# A nanobody against acylphosphatase, mutation by mutation

The target is an acylphosphatase from Planctomycetota: MSQSRYDIRFTGRVQGVGFRMTAQRVARDYTVAGWVRNEPDGSVRCVTEGETSELDRFVEAVQHAMAGNIQDTQIQRSTATGEFTEFSIRH

The starting nanobody, numbered sequentially rather than by an antibody scheme: EVQLVESGGGLVQPGGSLTLSCAASGFLLKLLSMAWYRQAPGKKRELVAGISFLDEEIYMDSVKGRFTISRDNAKNSVYLQMNSLRAEDTAVYYCARGYFTPGGELVVDHWGQGTLVTVSS

Predicted structure:
């Protein structure tokens, strides 16, 4: 029912460690769409949409895969726009 | 290395209270789901209580209202407060780390060694 938009900021040792590729790989197993990008401040930003429970599980799966690298995860939640059809890496 | 170390088990009378602690190392506890399981002699290990990385709590029916799971992210620890203890609560209690599959199933990937709780007169 509810489609949400998560704007996520991952901090820690998250760049140069295959984070974006890992997030895209994890996204294949969940019904989510959006993108992931390295930010100039050293964080990784992920904007993704889906059912709220799927988004929560997706975030946890990324945290599980990158648990040794993530220091914090910040999520801003809003209503999905429906603009995404796939999960991609942005540069 | 991921380690989960339980403490706080012991002998307690029916109606008593006990607090179990689980200290986690090798990962940030706040990132993942944590749970307490228990296993009585001759029985299968069963989920007692869980807490998601978003602090959503679940409990088995027989412990609702008596047990409370909590965590302290600053101490990287999870707790189980057990009140109104009964003989059937006697078991080895295990701290567990897990995550939820896309289908909503909790998958445990690390277990502690367990702490014994004995409820007896």

All structures and binding effects described here are computed predictions, and none has been measured.

## CDR3, CDR2 and the target's helical face

Thr101Glu + Asp109Thr ranks lower than the starting design, which remains the baseline. In CDR3, Asp109 hydrogen-bonds to the target's His64, whereas threonine hardly reaches it. Position 101 only grazes the target's Tyr30 and Arg57 with either side chain, so the glutamate gains no salt bridge. Neighboring Pro102 also loses its backbone hydrogen bond to Arg57, and either missing bond could contribute to the drop.

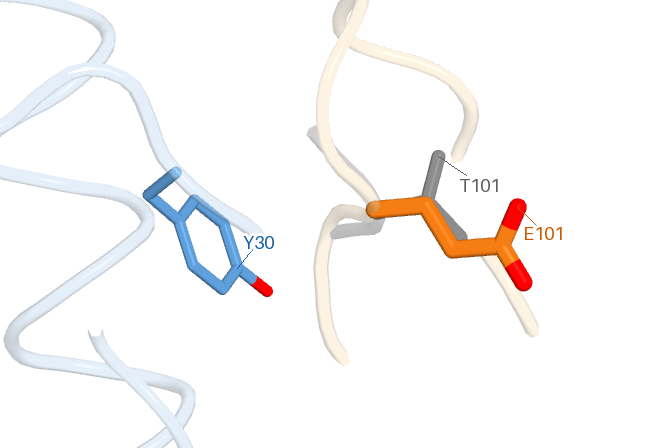
Thr101Glu near the target's Tyr30, with the old side chain in gray, the new one in orange and the target residue in blue. These views use one predicted model apiece and draw its polar contacts as dashes; a bond that most other predictions lack is treated as absent in the text.

Phe53Arg + Leu54Arg ranks far lower. In the baseline's CDR2, Phe53 lies against the target's Val59, Glu60 and Gln63, and Leu54 against its Asp56. Arginines might seem suited to these acidic residues, but the mutant cannot be placed reliably. The patch probably needs nonpolar packing more than opposite charge.

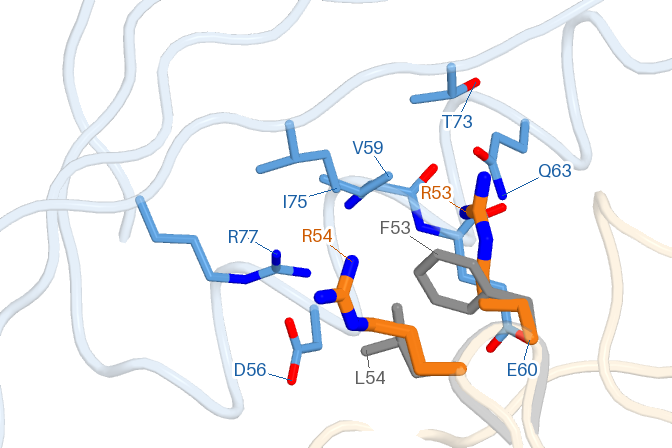
Phe53Arg + Leu54Arg laid onto the baseline pose, with target residues including Asp56, Val59, Glu60 and Gln63.

## The contacts of CDR1 and CDR3

With Leu32Phe + Pro102Ser, the design ranks far lower. In CDR1, Phe32 keeps the leucine's contact with the target's His64 and also reaches Ala67. In CDR3, Pro102 rests on the target's Asp29 and Tyr30 and has a backbone hydrogen bond to Arg57. Serine keeps only the Tyr30 contact and adds a hydrogen bond to the target's Glu54. These mixed changes do not reveal which mutation is costly.

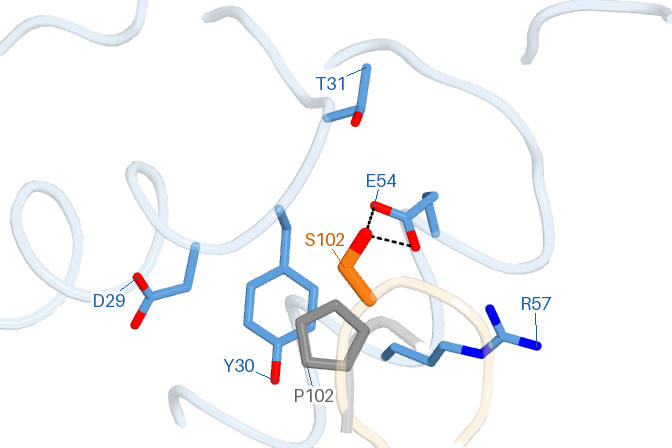
Pro102Ser among the target's Asp29, Tyr30, Thr31, Glu54 and Arg57.

Tyr99Asn + Thr101Leu also ranks far lower. The binder's Tyr99 lays its ring against the target's Glu60 and His64, while Thr101 makes little contact. The mutant has no dependable pose, but a small, polar asparagine plausibly cannot replace that broad packing surface.

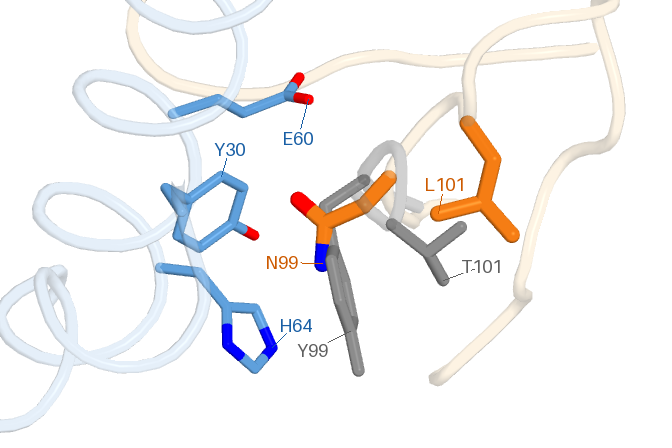
Tyr99Asn + Thr101Leu laid onto the baseline pose, near the target's Tyr30, Glu60 and His64.

The CDR1 pair Lys30His + Leu31Trp ranks far below the baseline. Lys30 forms a salt bridge with the target's Asp72 and a hydrogen bond to the backbone of its Gln71; the shorter, mostly neutral histidine makes neither. Trp31 keeps the leucine's packing and backbone hydrogen bond with the target's Gln63, but trades Ile70 for Asp72 and Thr73. The binder's Leu28 loses touch with Gln71 too. Lost charge, added bulk or both may loosen this edge of the interface.

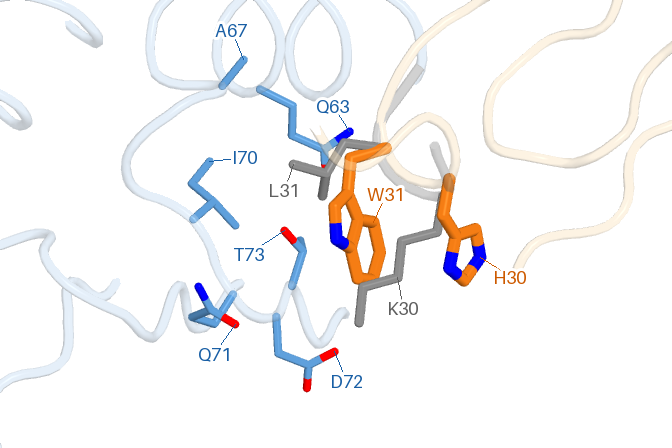
Lys30His + Leu31Trp beside the target's Gln63, Ala67, Ile70, Gln71, Asp72 and Thr73.

Phe100Tyr + Pro102Ser ranks higher and becomes the baseline. Tyr100 retains the packing against the target's Arg57 and the backbone hydrogen bond to Glu60, and adds another to Tyr30. Ser102 again touches Tyr30 and bonds to the target's Glu54, but this time the backbone bond to Arg57 survives. The richer hydrogen bonding may explain the gain, though neither mutation can be credited alone.

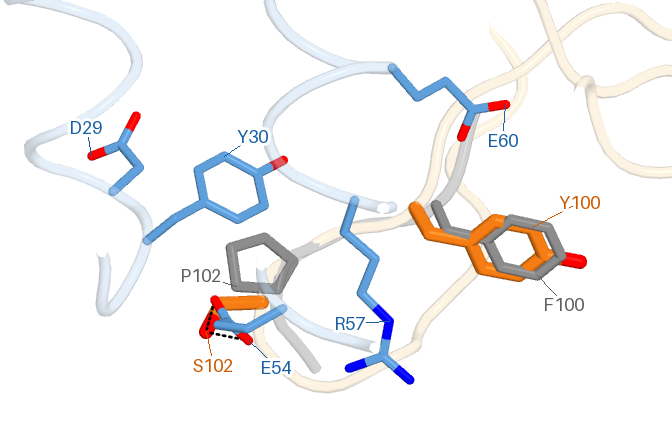
Phe100Tyr + Pro102Ser with the target's Asp29, Tyr30, Glu54, Arg57 and Glu60.

Against this new baseline, Tyr99Leu + Thr101Ser ranks lower. Leu99 covers the target's Glu60 and His64 as tyrosine does, and even reaches Ala61, while Ser101 stays as peripheral as threonine. Between them, however, the binder's Tyr100 loses its backbone hydrogen bond to Glu60. This suggests that mutations can keep their own contacts and still unsettle a neighbor.

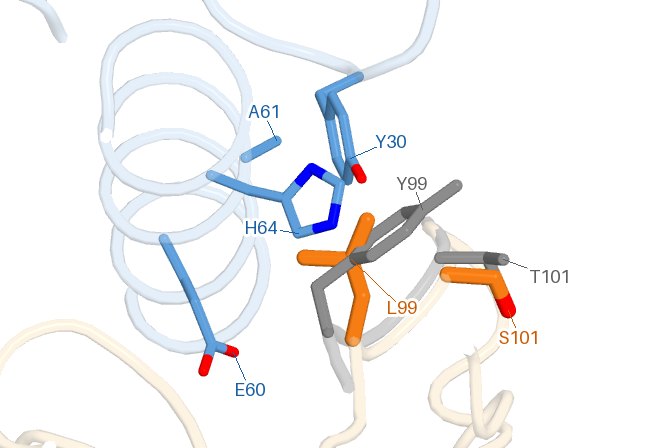
Tyr99Leu + Thr101Ser near the target's Tyr30, Glu60, Ala61 and His64.

Leu32Phe + Thr101Ser ranks lower as well. Phe32 again touches the target's Ala67 in addition to His64, and Ser101, like threonine, only brushes the target's Tyr30 and Arg57. Nothing is visibly lost, so the contacts do not explain the result.

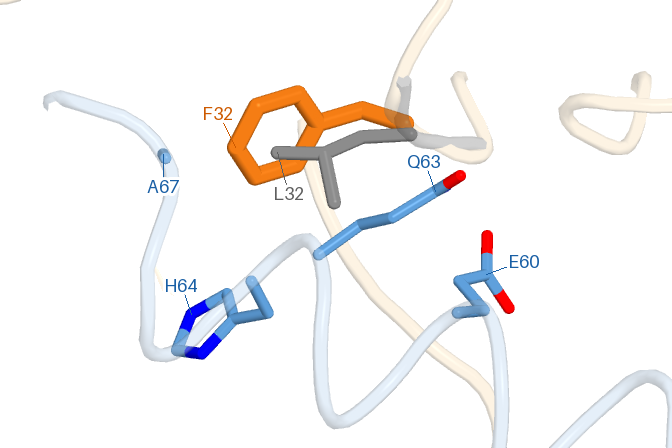
Leu32Phe beside the target's Glu60, Gln63, His64 and Ala67.

## Around the target's Asp56, Arg57 and Glu60

Ser33Ala + Glu56Ile ranks higher, and both mutations are carried forward. In CDR1, Ala33 gives up the serine's hydrogen bonding to the target's Glu60, while the binder's Phe53 gains a backbone bond to that residue. The binder's Tyr99 shifts its packing from Glu60 to Ala61. In CDR2, Glu56 sits close to the target's Asp56, where the negative charges should repel; the neutral isoleucine makes only slight contact. Relief of that repulsion is a reasonable explanation, but the pair does not isolate it.

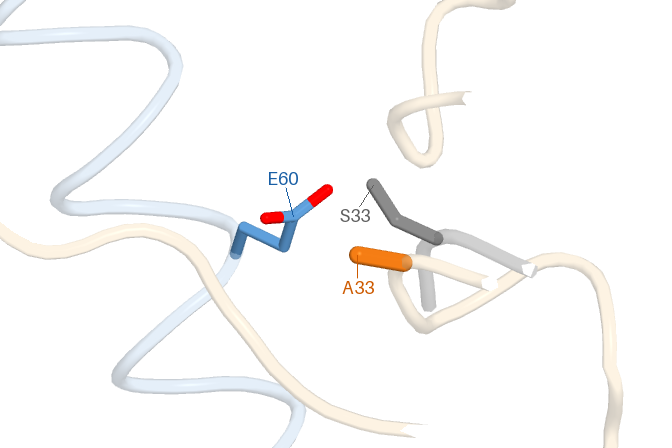
Ser33Ala next to the target's Glu60.

The design carrying Tyr99Glu + Gly104Pro ranks far lower. In the baseline, Tyr99 rests on the target's Ala61 and His64, and Gly104 skims its Arg57. No reliable pose emerges for the mutant. Glutamate would replace a ring with a negative charge near the target's Glu60, and proline might forbid a CDR3 backbone shape that glycine allows.

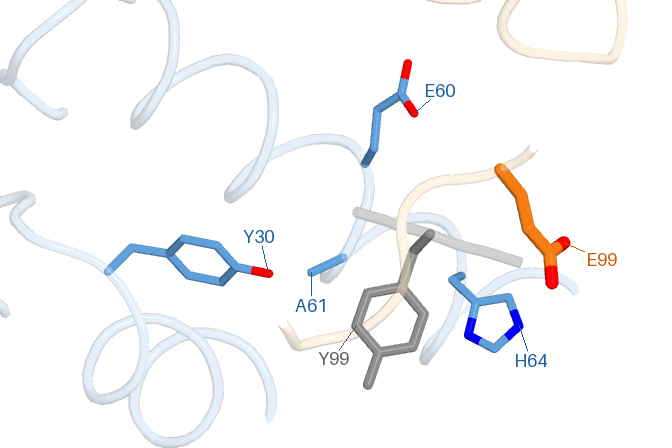
Tyr99Glu with the target's Tyr30, Glu60, Ala61 and His64.

Ile58Glu, on its own, ranks higher and joins the baseline. This CDR2 position has no lasting contact with the target before or after. The visible difference lies elsewhere, as the binder's Tyr99 regains its packing against the target's Glu60. The gain belongs to this mutation, but it appears indirect, and the contacts do not show how it arises.

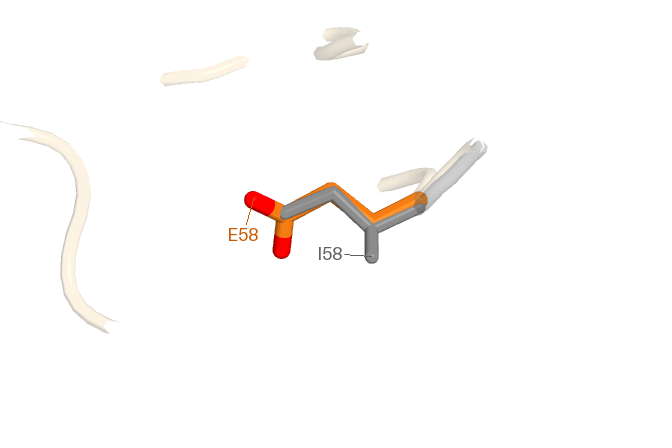
Ile58Glu, with no target residue close enough to be drawn.

Tyr100Lys + Thr101Tyr ranks far lower. The nanobody shifts on the target, and neither new side chain finds a steady partner. Gone are Tyr100's backbone hydrogen bonds to the target's Tyr30 and Glu60 and its packing against Arg57. The binder's Ser102 also loses its backbone bond to Arg57, and Asp109 no longer presses against the target's His64. A lysine beside that arginine may be repelled, or a ring at position 101 may not fit the original pose.

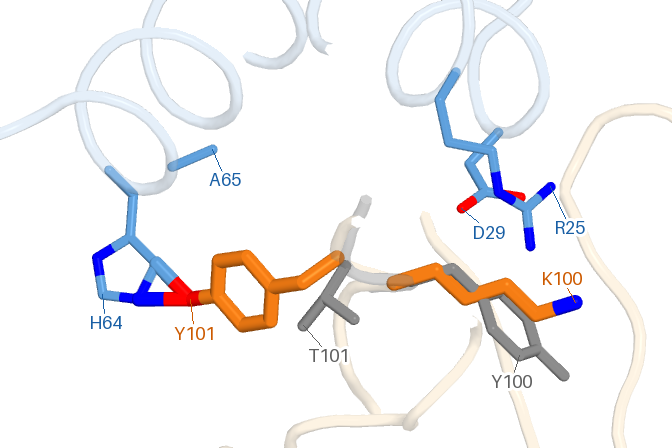
Tyr100Lys + Thr101Tyr, with the baseline binder laid onto the new pose, near the target's Arg25, Asp29, His64 and Ala65.

## The target's His64 and the surrounding binder loops

Leu28Gln + Leu32Phe ranks about level with the baseline and is not adopted. In CDR1, Gln28 exchanges the leucine's packing against the target's Gln71 for a hydrogen bond to the backbone of Ile70. The binder's Phe32 and Leu31 both gain contact with the target's Ala67, while Asp109 loses its packing against the target's His64. Gains and losses may cancel.

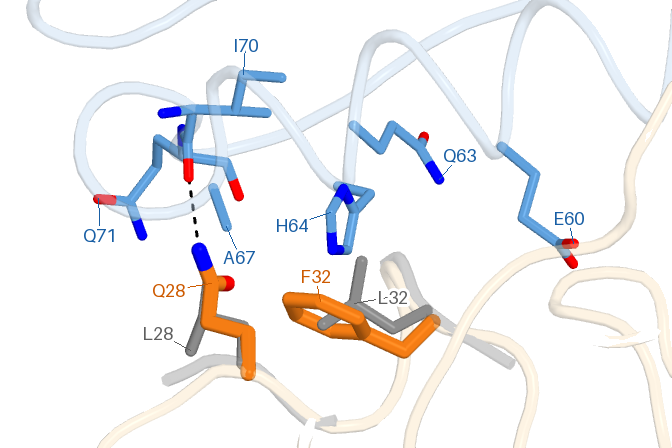
Leu28Gln + Leu32Phe with target residues including His64, Ala67, Ile70 and Gln71.

With Tyr99Ser + Asp109Glu, the design ranks far lower. Both baseline residues engage the target's His64: Tyr99 covers it along with Glu60 and Ala61, and Asp109 both touches it and hydrogen-bonds to it. The mutant's placement is uncertain, but removing the ring while lengthening the acid could disrupt both ways of holding this histidine.

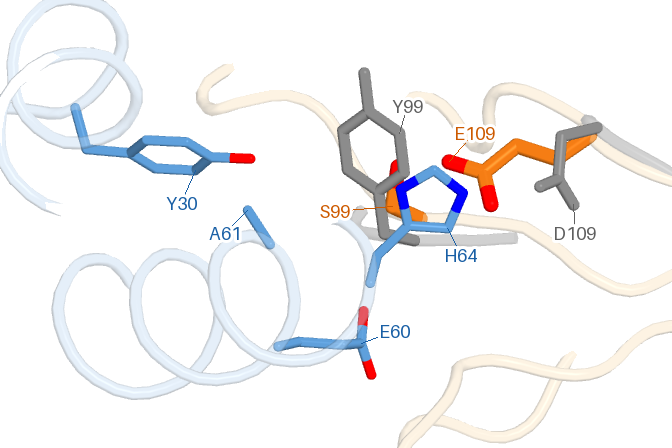
Tyr99Ser + Asp109Glu laid onto the baseline pose, beside the target's Tyr30, Glu60, Ala61 and His64.

Glu105Asp leaves the ranking essentially unchanged, so the baseline keeps its glutamate. Neither side chain at this CDR3 position makes steady contact with the target. Shortening it while preserving its charge seems to matter little.

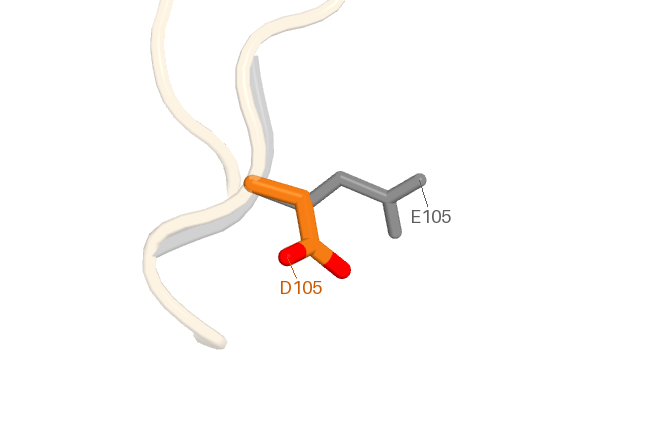
Glu105Asp, with no target residue near enough to appear.

Tyr100Val + Gly104Tyr ranks far below the baseline. Val100 preserves the backbone hydrogen bonds to the target's Tyr30 and Glu60 and still touches Arg57. Tyr104 packs against that arginine and hydrogen-bonds to it, where glycine hardly reaches it. A backbone bond to Arg57 also passes from the binder's Ser102 to Thr101. These contacts do not account for so large a drop; losing the ring at 100 or the flexibility at 104 might.

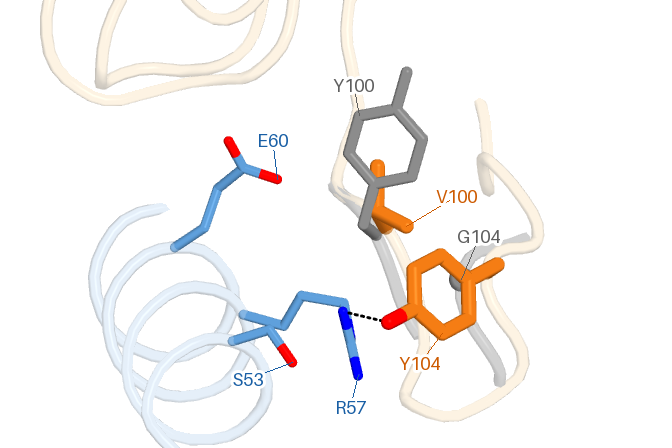
Tyr100Val + Gly104Tyr near the target's Ser53, Arg57 and Glu60.

Tyr99Phe ranks about the same, and tyrosine stays in the baseline. Phenylalanine covers the same target residues, Glu60, Ala61 and His64. Because this mutation removes only the hydroxyl, it suggests that the ring does the work at this position.

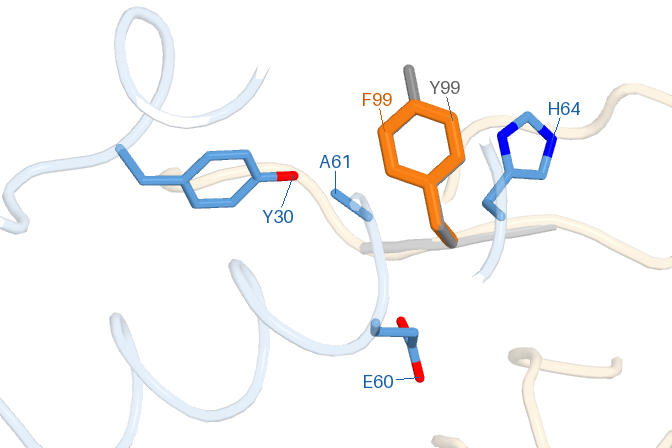
Tyr99Phe with the target's Tyr30, Glu60, Ala61 and His64.

Leu31Ile + Arg97Gln ranks far lower. In CDR1, Leu31 nestles against the target's Gln63 and Ile70, with a backbone hydrogen bond to Gln63, while Arg97 in CDR3 only grazes the target's His64. The mutant yields no trustworthy pose. Isoleucine branches closer to the backbone and may fit poorly, or Arg97 may help support CDR3.

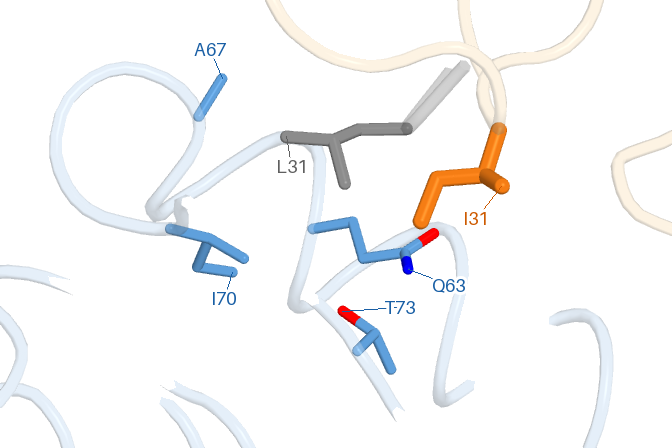
Leu31Ile with the target's Gln63, Ala67, Ile70 and Thr73.

## The whole interface

The best design carries Ser33Ala + Glu56Ile + Ile58Glu + Phe100Tyr + Pro102Ser. It ranks far higher than the starting nanobody, and its interface is predicted with confidence.

Its sequence is: EVQLVESGGGLVQPGGSLTLSCAASGFLLKLLAMAWYRQAPGKKRELVAGISFLDIEEYMDSVKGRFTISRDNAKNSVYLQMNSLRAEDTAVYYCARGYYTSGGELVVDHWGQGTLVTVSS

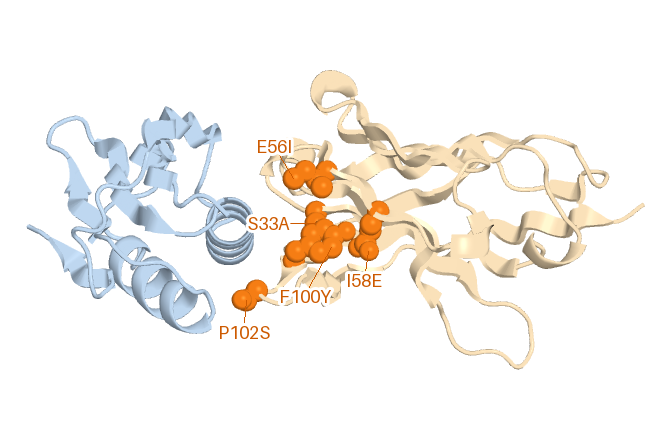
The final complex, with the target in pale blue, the binder in pale orange and the side chains that differ from the start as orange spheres.

The predictions favor a binder that covers the target's helix from Glu54 to His64 and holds the loops beside it. In CDR3, they favor an aromatic ring at 99, either tyrosine or phenylalanine, over the target's Glu60, Ala61 and His64. They also favor Tyr100 together with Ser102, bonding to the target's Tyr30, Glu54, Arg57 and Glu60, and they support keeping a flexible Gly104 and an Asp109 that bonds to His64.

In CDR1, the favored design keeps a positive Lys30 for the target's Asp72, and leucines at 31 and 32 for its Gln63, Ile70 and His64. In CDR2, it keeps nonpolar Phe53 and Leu54 on the helix. It also has an uncharged residue at 56, introduced together with Ala33, and a glutamate at 58 that seems to act indirectly.

The predictions argue against swapping the CDR2 packing residues for arginines, removing the rings at 99 or 100, or placing like charges side by side. Every design that replaces Thr101 also ranks lower, despite its slight contact. Most of this evidence comes from paired mutations, so it is firmer for the combinations than for any single position.